# Reading a nanobody interface, swap by swap

The target, a Bet v I/Major latex protein domain-containing protein from Bacillota: MINSNNTTLLNVKLNSTEKKITNIEHVNCIMSVSYRIKDDKVMLWFQTSCKEGNNVIFEMECEYKCSIEEYDDEKEKIMNLVSNVSPKVEELVALFTSQMLVDA

The starting nanobody: QVQLVESGGGSVQAGGSLRLSCVASGDTFNLFQMGWFRQAPGKEREGVAALGRFSGKTYYADSVKGRFTVSLDNAKNTVYLQMNSLKPEDTALYYCAASNLFSYGLLRPESYGYWGQGTQVTVSA

Computed backbone of the complex, before any changes:
């Protein structure tokens, strides 16, 4: 079976507020994903805002271009793609939060 | 809007097992985390088990590790809590929770925006 599931990171935009994280366990990140279908590709757009309490630490946007083999159901196709890509977005968030911790 | 409906609670003797279910309905596309919480009489609500909906990562309170298992059926938008080797200390009202956030503190109630009404679990000695 040929696996044609390809994901390509197209862009990332990060806007830091210059605030530092004092307790990583209190950091909550809003994640919103949206998509559009163009030709035989799915474009996934992730918006993330990470806060400690009410303090925004950073906001991130990233876009992925995805192609996959057939799915009969559009909803299943999109959910499968989000499941494949979400861990990659989480890795980016973890990388950026690790660099925003308070240095003592 | 998101609605969460728990089921599967009941009474069992210590050492017994129960399986809780929680069905999510409504605008569920952006629910990134789901979890189980409990509140015993006279105590604050505490996290029991949680998972990232897409990452599959699971987290457990120390008091339930090895006894409870959280799992998810994405096709049915249903999260489960398998509770084995139940103890009287597990007696509580169990809540399902979900959020369009993901966070480092998956067992913190503050990380969740949607809550069910709860299902009672009673474990007798």
């Amino acid at each position: 079976m040929i696996n044609s599931n390809n994901t390509t990171l197209l862009n990332v935009k990060l806007n830091s507020t210059e605030k530092k994280i004092t307790n990583i366990e209190h950091v909550n990140c809003i994640m919103s994903v949206s998509y559009r279908i163009k030709d035989d590709k799915v474009m996934l757009w992730f918006q993330t805002s990470c806060k400690e309490g009410n303090n925004v630490i950073f906001e991130m946007e990233c876009e992925y271009k995805c192609s996959i083999e057939e799915y009969d159901d559009e909803k299943e196709k999109i959910m499968n793609l989000v499941s494949n890509v979400s861990p990659k977005v989480e890795e980016l968030v973890a990388l950026f939060t690790s660099q925003m911790l308070v240095d003592a | 809007q998101v609605q969460l409906v728990e089921s599967g609670g009941g009474s069992v003797q210590a050492g017994g097992s129960l399986r809780l279910s929680c069905v999510a309905s409504g605008d569920t596309f952006n629910l990134f985390q789901m979890g189980w919480f409990r509140q015993a009489p006279g105590k604050e609500r505490e996290g029991v088990a949680a998972l990232g909906r897409f990452s599959g990562k699971t987290y457990y309170a120390d008091s339930v590790k090895g006894r409870f298992t959280v799992s998810l059926d994405n096709a049915k938008n249903t999260v489960y809590l398998q509770m084995n080797s139940l103890k009287p200390e597990d007696t509580a009202l169990y809540y399902c929770a979900a959020s369009n956030l993901f966070s480092y503190g998956l067992l913190r109630p503050e990380s969740y925006g949607y809550w069910g009404q709860g299902t009672q679990v009673t474990v007798s000695a």

The target site combines strand residues, notably Val27 through Met31 and Val33, with helical residues at Ile24 through His26 and between Met79 and Thr97. Swaps always refer to the binder, numbered sequentially rather than by an antibody scheme, and each is compared with the best design so far, the parent sequence. All structures and outcomes here are computed, not measured.

## Round 1: p.Phe32His

In CDR1, Phe32 rests against target Met31 and Val33. What does a more polar ring do?

Result: Predicted binding is essentially unchanged. Histidine keeps only the Met31 contact, suggesting that touching Val33 from here matters little.

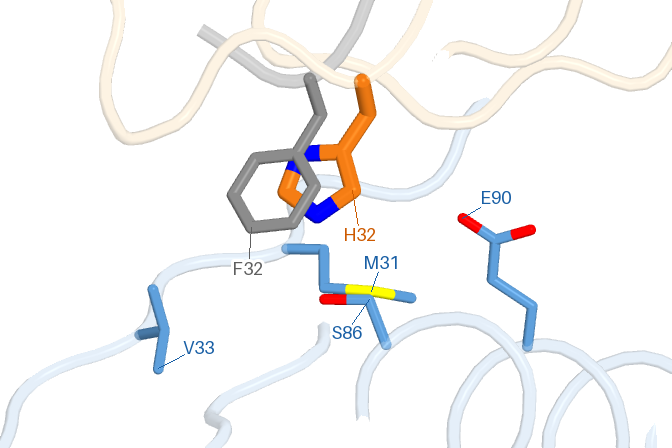
p.Phe32His near target Met31 and Val33, with the old side chain gray, the new orange and target residues blue. Each close-up shows one of several predicted models, with close polar atoms joined by dashes; the text counts only contacts that most of the models share.

## Round 2: p.Asn30Ile

Asn30 hydrogen-bonds to the backbone of target Val33. How does a hydrocarbon side chain compare?

Result: A predicted loss. Isoleucine cannot make that bond and finds no lasting contact, which probably explains the decline.

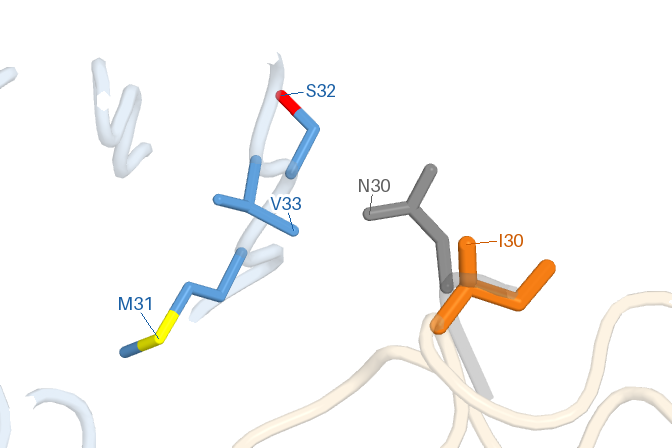
p.Asn30Ile near target Met31, Ser32 and Val33.

## Round 3: p.Asn30Gly + p.Ser55Arg + p.Leu101Ile + p.Ser103Thr

Asn30 bonds to target Val33, Ser55 grazes target Glu90, Leu101 lies along target Asn28 through Ile30, and Ser103 bonds to target Asn28. What if all change?

Result: Predicted binding is reduced. The complex cannot be modelled reliably, leaving the cause open.

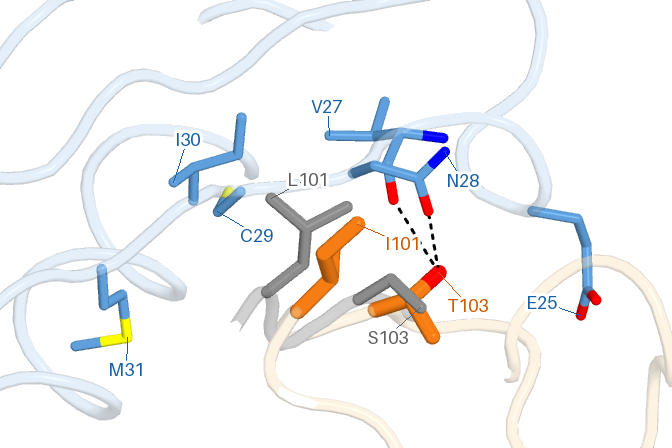
p.Leu101Ile + p.Ser103Thr beside target Asn28, Cys29 and Ile30.

## Round 4: p.Lys57Asn

Lys57 in CDR2 only brushes target Glu90. Does its charge matter?

Result: Predicted affinity holds about level. Asparagine has no persistent partner, so the marginal contact seems dispensable.

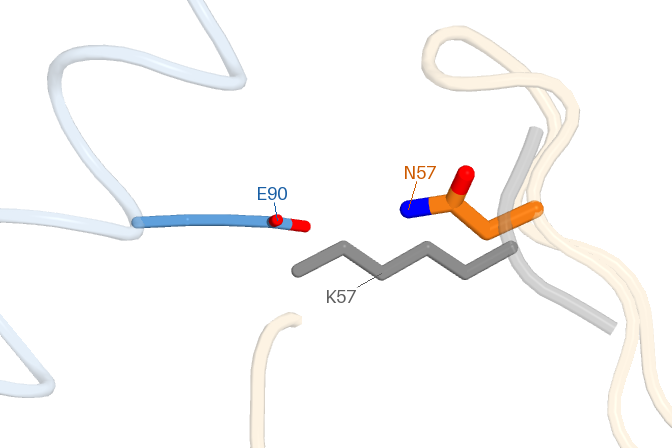
p.Lys57Asn near target Glu90.

## Round 5: p.Leu106Pro

Leu106 in CDR3 has no regular target contact. What happens with a rigid proline?

Result: There is little predicted change. Proline also stays clear of the target, and the loop apparently accommodates it.

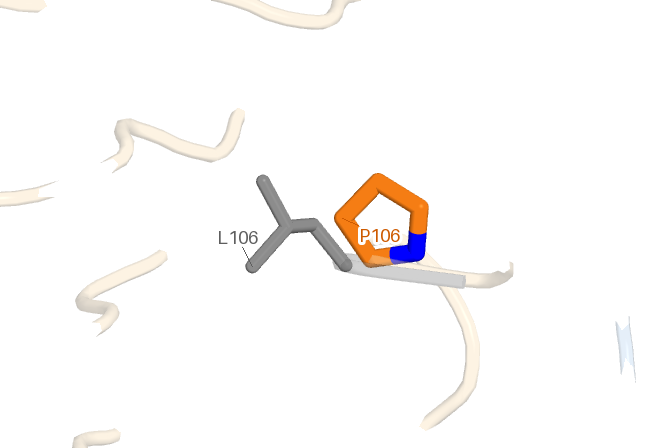
p.Leu106Pro, with no target residue close enough to draw.

## Round 6: p.Phe32Arg + p.Phe102Tyr

Phe32 touches target Met31 and Val33. Phe102 pairs backbones with target Cys29 and nestles against its Met31, Glu90 and Val93. What do a charge and a hydroxyl bring?

Result: A large predicted gain, making this the parent sequence. Arg32 retains Met31, hydrogen-bonds to target Ser86 and forms a salt bridge with target Glu90, while Tyr102 keeps the old contacts. Binder Asn30, Asn100 and Ser111 lose hydrogen bonds. The salt bridge is a plausible cause, though neither swap is tested alone.

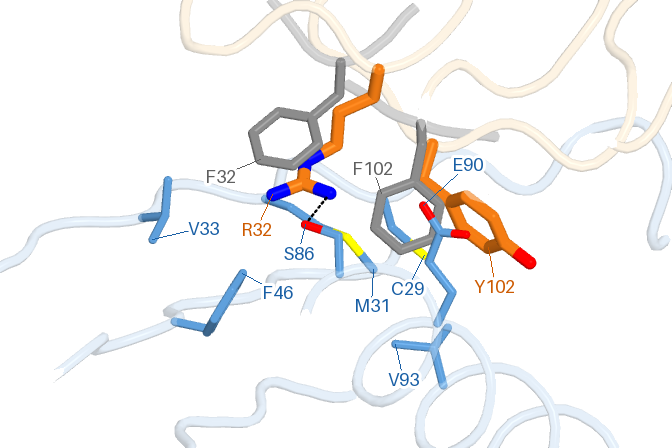
p.Phe32Arg + p.Phe102Tyr among target Cys29, Met31, Ser86, Glu90 and Val93.

## Round 7: p.Arg32Val + p.Arg53Phe + p.Ser55Ile + p.Tyr104Lys

Arg32 pairs with target Glu90, while Arg53 and Ser55 skim target Met79 and Glu90 respectively. Tyr104 meets target Ile24, Val27 and Thr97. How does redistributing charge fare?

Result: This is expected to be a much weaker binder, with no dependable placement. Losing the salt bridge and putting lysine in a largely nonpolar patch could both contribute.

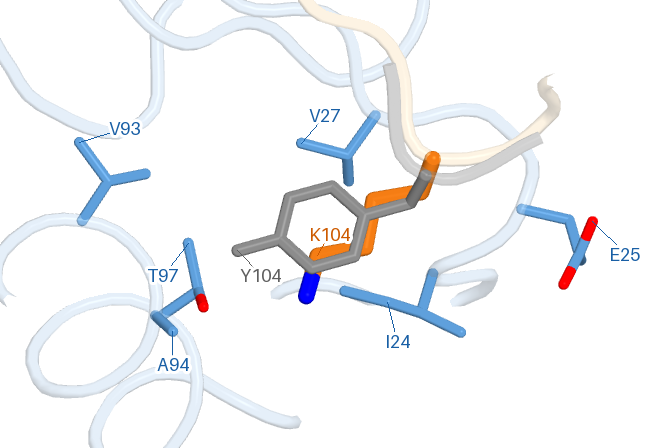
p.Tyr104Lys, overlaid on the earlier pose, near target Ile24, Val27 and Thr97.

## Round 8: p.Gly105Leu

Gly105 in CDR3 scarcely reaches target Glu25. What does adding a side chain do?

Result: It is predicted to weaken binding sharply. Leucine touches Glu25 and CDR1 gains contacts, so contacts do not explain the loss. Perhaps the loop needs glycine's backbone freedom.

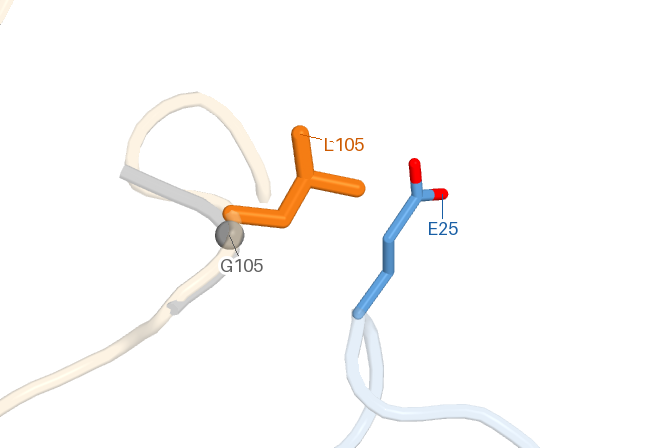
p.Gly105Leu beside target Glu25.

## Round 9: p.Arg32Phe + p.Asn100Arg + p.Leu101Arg + p.Tyr102Leu

Arg32 engages target Glu90, Asn100 grazes target Cys29 and Met31, Leu101 touches target Asn28 and Ile30, and Tyr102 lies between strand and helix. Can positive charge move into CDR3?

Result: Predicted binding is greatly reduced, and the arrangement is uncertain. Removing both the salt bridge and the ring at 102 may be responsible.

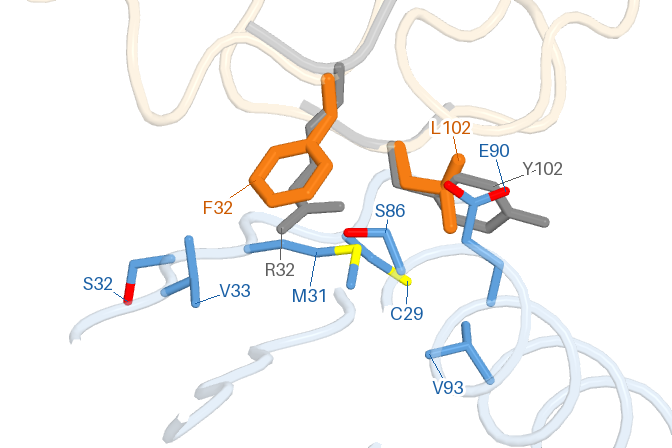
p.Arg32Phe + p.Tyr102Leu near target Met31, Glu90 and Val93.

## Round 10: p.Tyr104Phe

Tyr104 contacts target Ile24, Val27 and Thr97, bonding to Thr97 and, backbone to backbone, to Val27. What is its hydroxyl worth?

Result: Removing it is expected to enhance affinity, and Phe104 joins the parent sequence. The Thr97 bond disappears, but the ring adds target Val93 and Ala94. Fuller nonpolar packing apparently outweighs the bond.

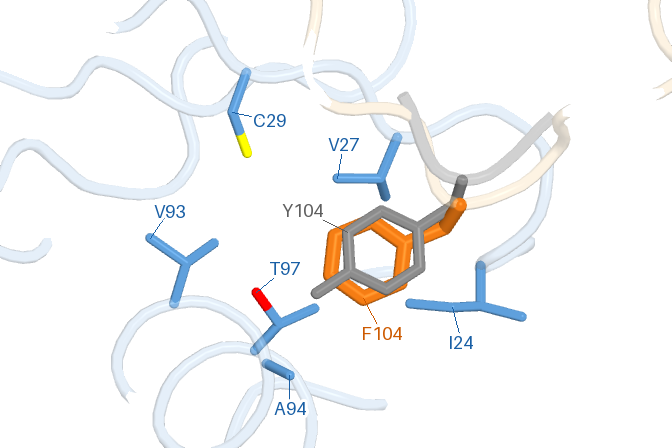
p.Tyr104Phe among target Ile24, Val27, Val93, Ala94 and Thr97.

## Round 11: p.Ser55Met + p.Leu101Trp + p.Ser103Asp + p.Arg108Thr

Ser55 borders target Glu90, Leu101 and Ser103 meet target Asn28, and Arg108 touches target Glu25 and bonds to its His26. How do these replacements fare together?

Result: A large predicted loss, without a trustworthy pose. Crowding along the strand or losing arginine's contacts might explain it.

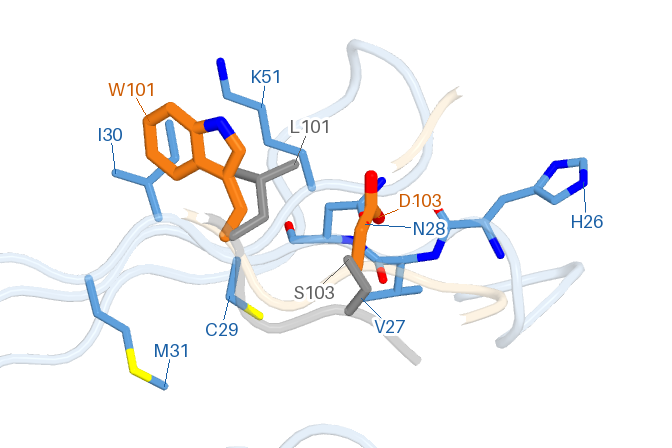
p.Leu101Trp + p.Ser103Asp, overlaid on the earlier pose, near target Asn28 and Ile30.

## Round 12: p.Ser111Asp

In the current parent sequence, Ser111 hydrogen-bonds to target Asn28. What changes with an acid?

Result: The swap is expected to reduce affinity, although aspartate keeps the bond. Binder Arg108 leaves target Glu25 while other contacts appear, so the cause is unclear.

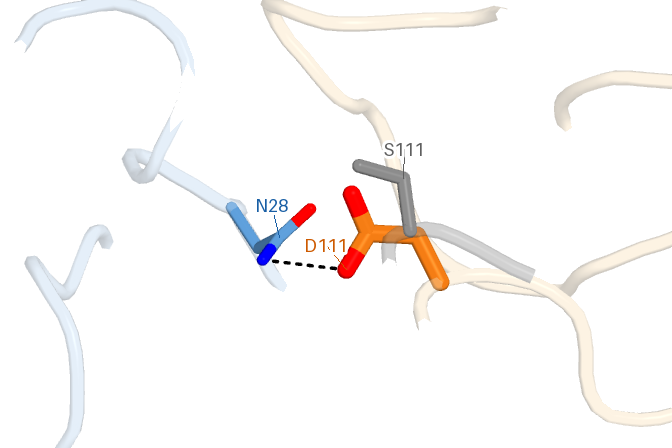
p.Ser111Asp beside target Asn28.

## Round 13: p.Phe29Trp + p.Ser55Asn + p.Asn100Ser + p.Tyr102Phe

Phe29 touches target Val33, Met79 and Val82, Ser55 brushes target Glu90, Asn100 has no stable partner, and Tyr102 lies against target Met31 and Val93. What do these conservative swaps do?

Result: Predicted binding is improved, and all are carried forward. Asn55 hydrogen-bonds to Glu90, Trp29 keeps Val33 and Met79, Ser100 remains unengaged, and Phe102 preserves tyrosine's contacts. The new bond may help, but credit cannot be divided.

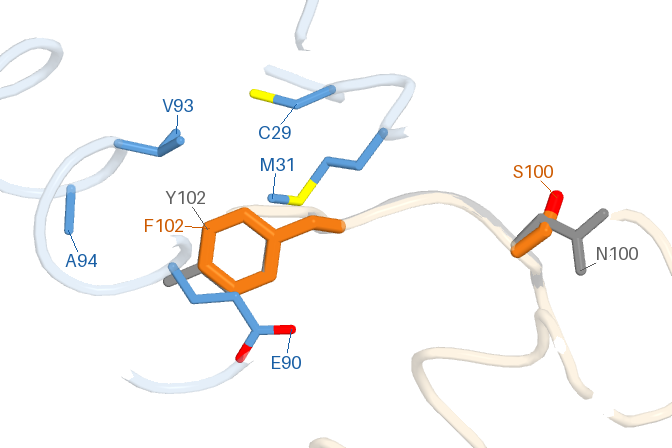
p.Asn100Ser + p.Tyr102Phe near target Cys29, Met31 and Val93.

## Round 14: p.Trp29Val + p.Phe104Asp

Trp29 covers target Val33 and Met79, and Phe104 occupies the patch around target Val27 and Val93. Can smaller residues serve?

Result: The pair is predicted to weaken binding greatly, and no reliable complex emerges. Valine offers less surface, and aspartate probably suits the nonpolar patch poorly.

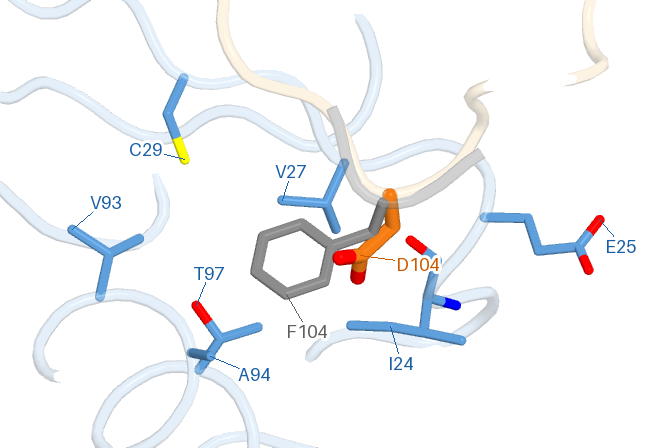
p.Phe104Asp, overlaid on the earlier pose, near target Val27, Val93 and Ala94.

## Round 15: p.Asn30Arg + p.Arg32Gln + p.Phe54Leu + p.Leu101Ile

Asn30 now grazes target Met31, Arg32 pairs with target Glu90, Phe54 rests on target Ser83, Ser86 and Pro87, and Leu101 meets target Asn28 and Ile30. What follows from this combination?

Result: Expected affinity falls steeply and the pose is unresolved. Neutral glutamine cannot form the salt bridge, one possible cause among several.

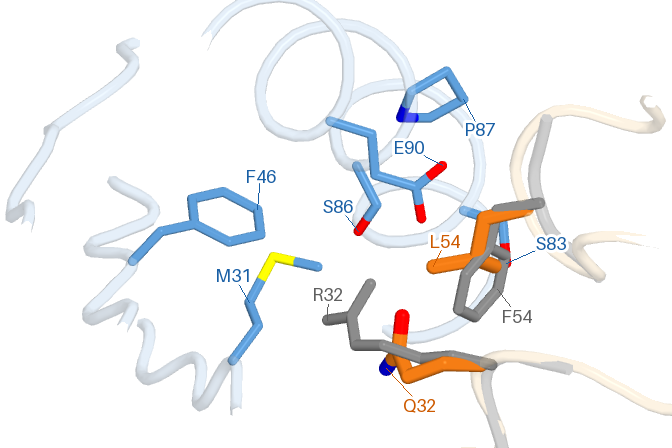
p.Arg32Gln + p.Phe54Leu near target Ser83, Ser86, Pro87 and Glu90.

## Round 16: p.Arg32Leu

Arg32 both touches target Met31 and pairs with target Glu90. Is nonpolar contact enough?

Result: A large predicted loss. Leucine keeps Met31 but gives up the salt bridge, and this lone swap strongly suggests that the charge pair matters.

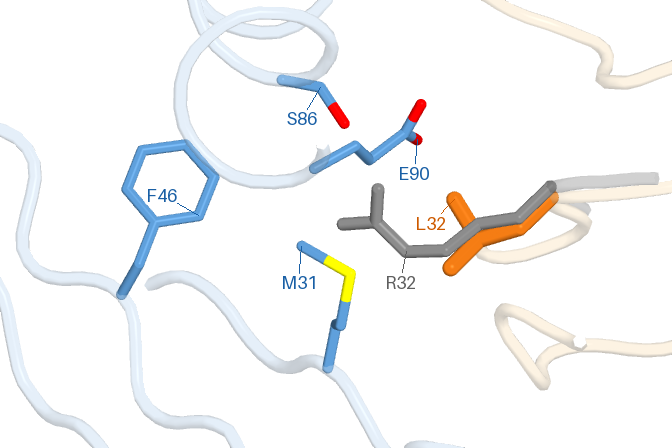
p.Arg32Leu near target Met31 and Glu90.

## Round 17: p.Phe54Asp + p.Phe102Leu + p.Phe104Met + p.Ser111Gln

Phe54 lies against the target helix at Pro87, Phe102 and Phe104 both reach target Val93, and Ser111 skims target Asn28. Are the rings interchangeable with other side chains?

Result: The variant is expected to be a far weaker binder and cannot be placed with confidence. Lost aromatic packing is a likely contributor.

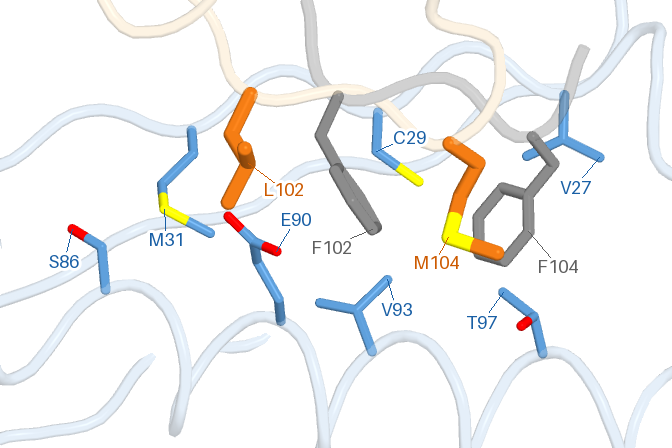
p.Phe102Leu + p.Phe104Met near target Val27, Met31 and Val93.

## Round 18: p.Asn55Tyr + p.Phe104Tyr

Asn55 bonds to target Glu90, and Phe104 reaches target Val93 and Ala94. How do tyrosines compare?

Result: Predicted binding is heavily reduced, with no credible pose. Earlier designs accommodate Tyr104, so bulky Tyr55 may add to the cost of reversing round 10.

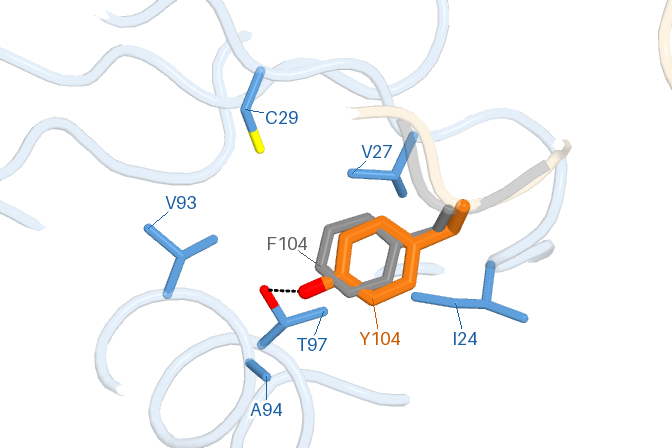
p.Phe104Tyr near target Val27, Val93, Ala94 and Thr97.

## Round 19: p.Arg32Phe + p.Phe102Leu

Arg32 meets target Met31 and Glu90, while Phe102 touches these plus target Cys29 and Val93. What if the ring sits at 32 instead?

Result: A large predicted loss. Phe32 retains only Met31, and Leu102 keeps its backbone bond to Cys29 but no longer packs against it. As round 16 suggests, the missing salt bridge could account for much of this.

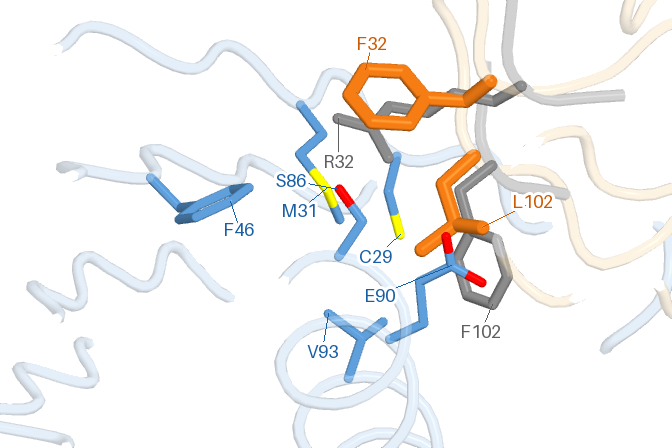
p.Arg32Phe + p.Phe102Leu among target Cys29, Met31, Glu90 and Val93.

## What this target wants

The best design comes from round 13. It has a confidently modelled interface and is expected to be a far stronger binder than the start.

Its sequence: QVQLVESGGGSVQAGGSLRLSCVASGDTWNLRQMGWFRQAPGKEREGVAALGRFNGKTYYADSVKGRFTVSLDNAKNTVYLQMNSLKPEDTALYYCAASSLFSFGLLRPESYGYWGQGTQVTVSA

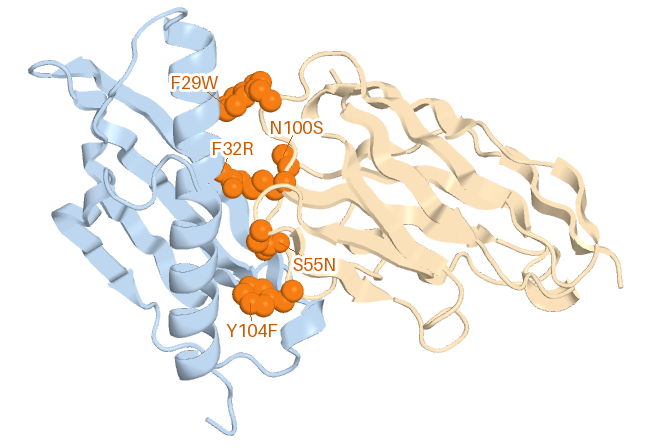
The final complex, with target pale blue, binder pale orange and side chains that differ from the start as orange spheres.

The predictions favor arginine at binder position 32, paired with target Glu90, and phenylalanine at 104, against target Ile24, Val27, Val93, Ala94 and Thr97. They also favor an aromatic ring at 102, whose backbone, like that of 104, bonds to the target strand.

The supporting positions are less well isolated. The best model has aromatic Trp29 and Phe54 against the target's helical surface, Asn55 bonding to target Glu90, Leu101 and Ser103 along the strand, and Arg108 at target Glu25 and His26.

The predictions disfavor an uncharged residue at 32, leucine in place of Gly105, aspartate at 111 and, in the starting design, isoleucine at 30. Charge at 104 also looks unfavorable, though it appears only alongside other swaps.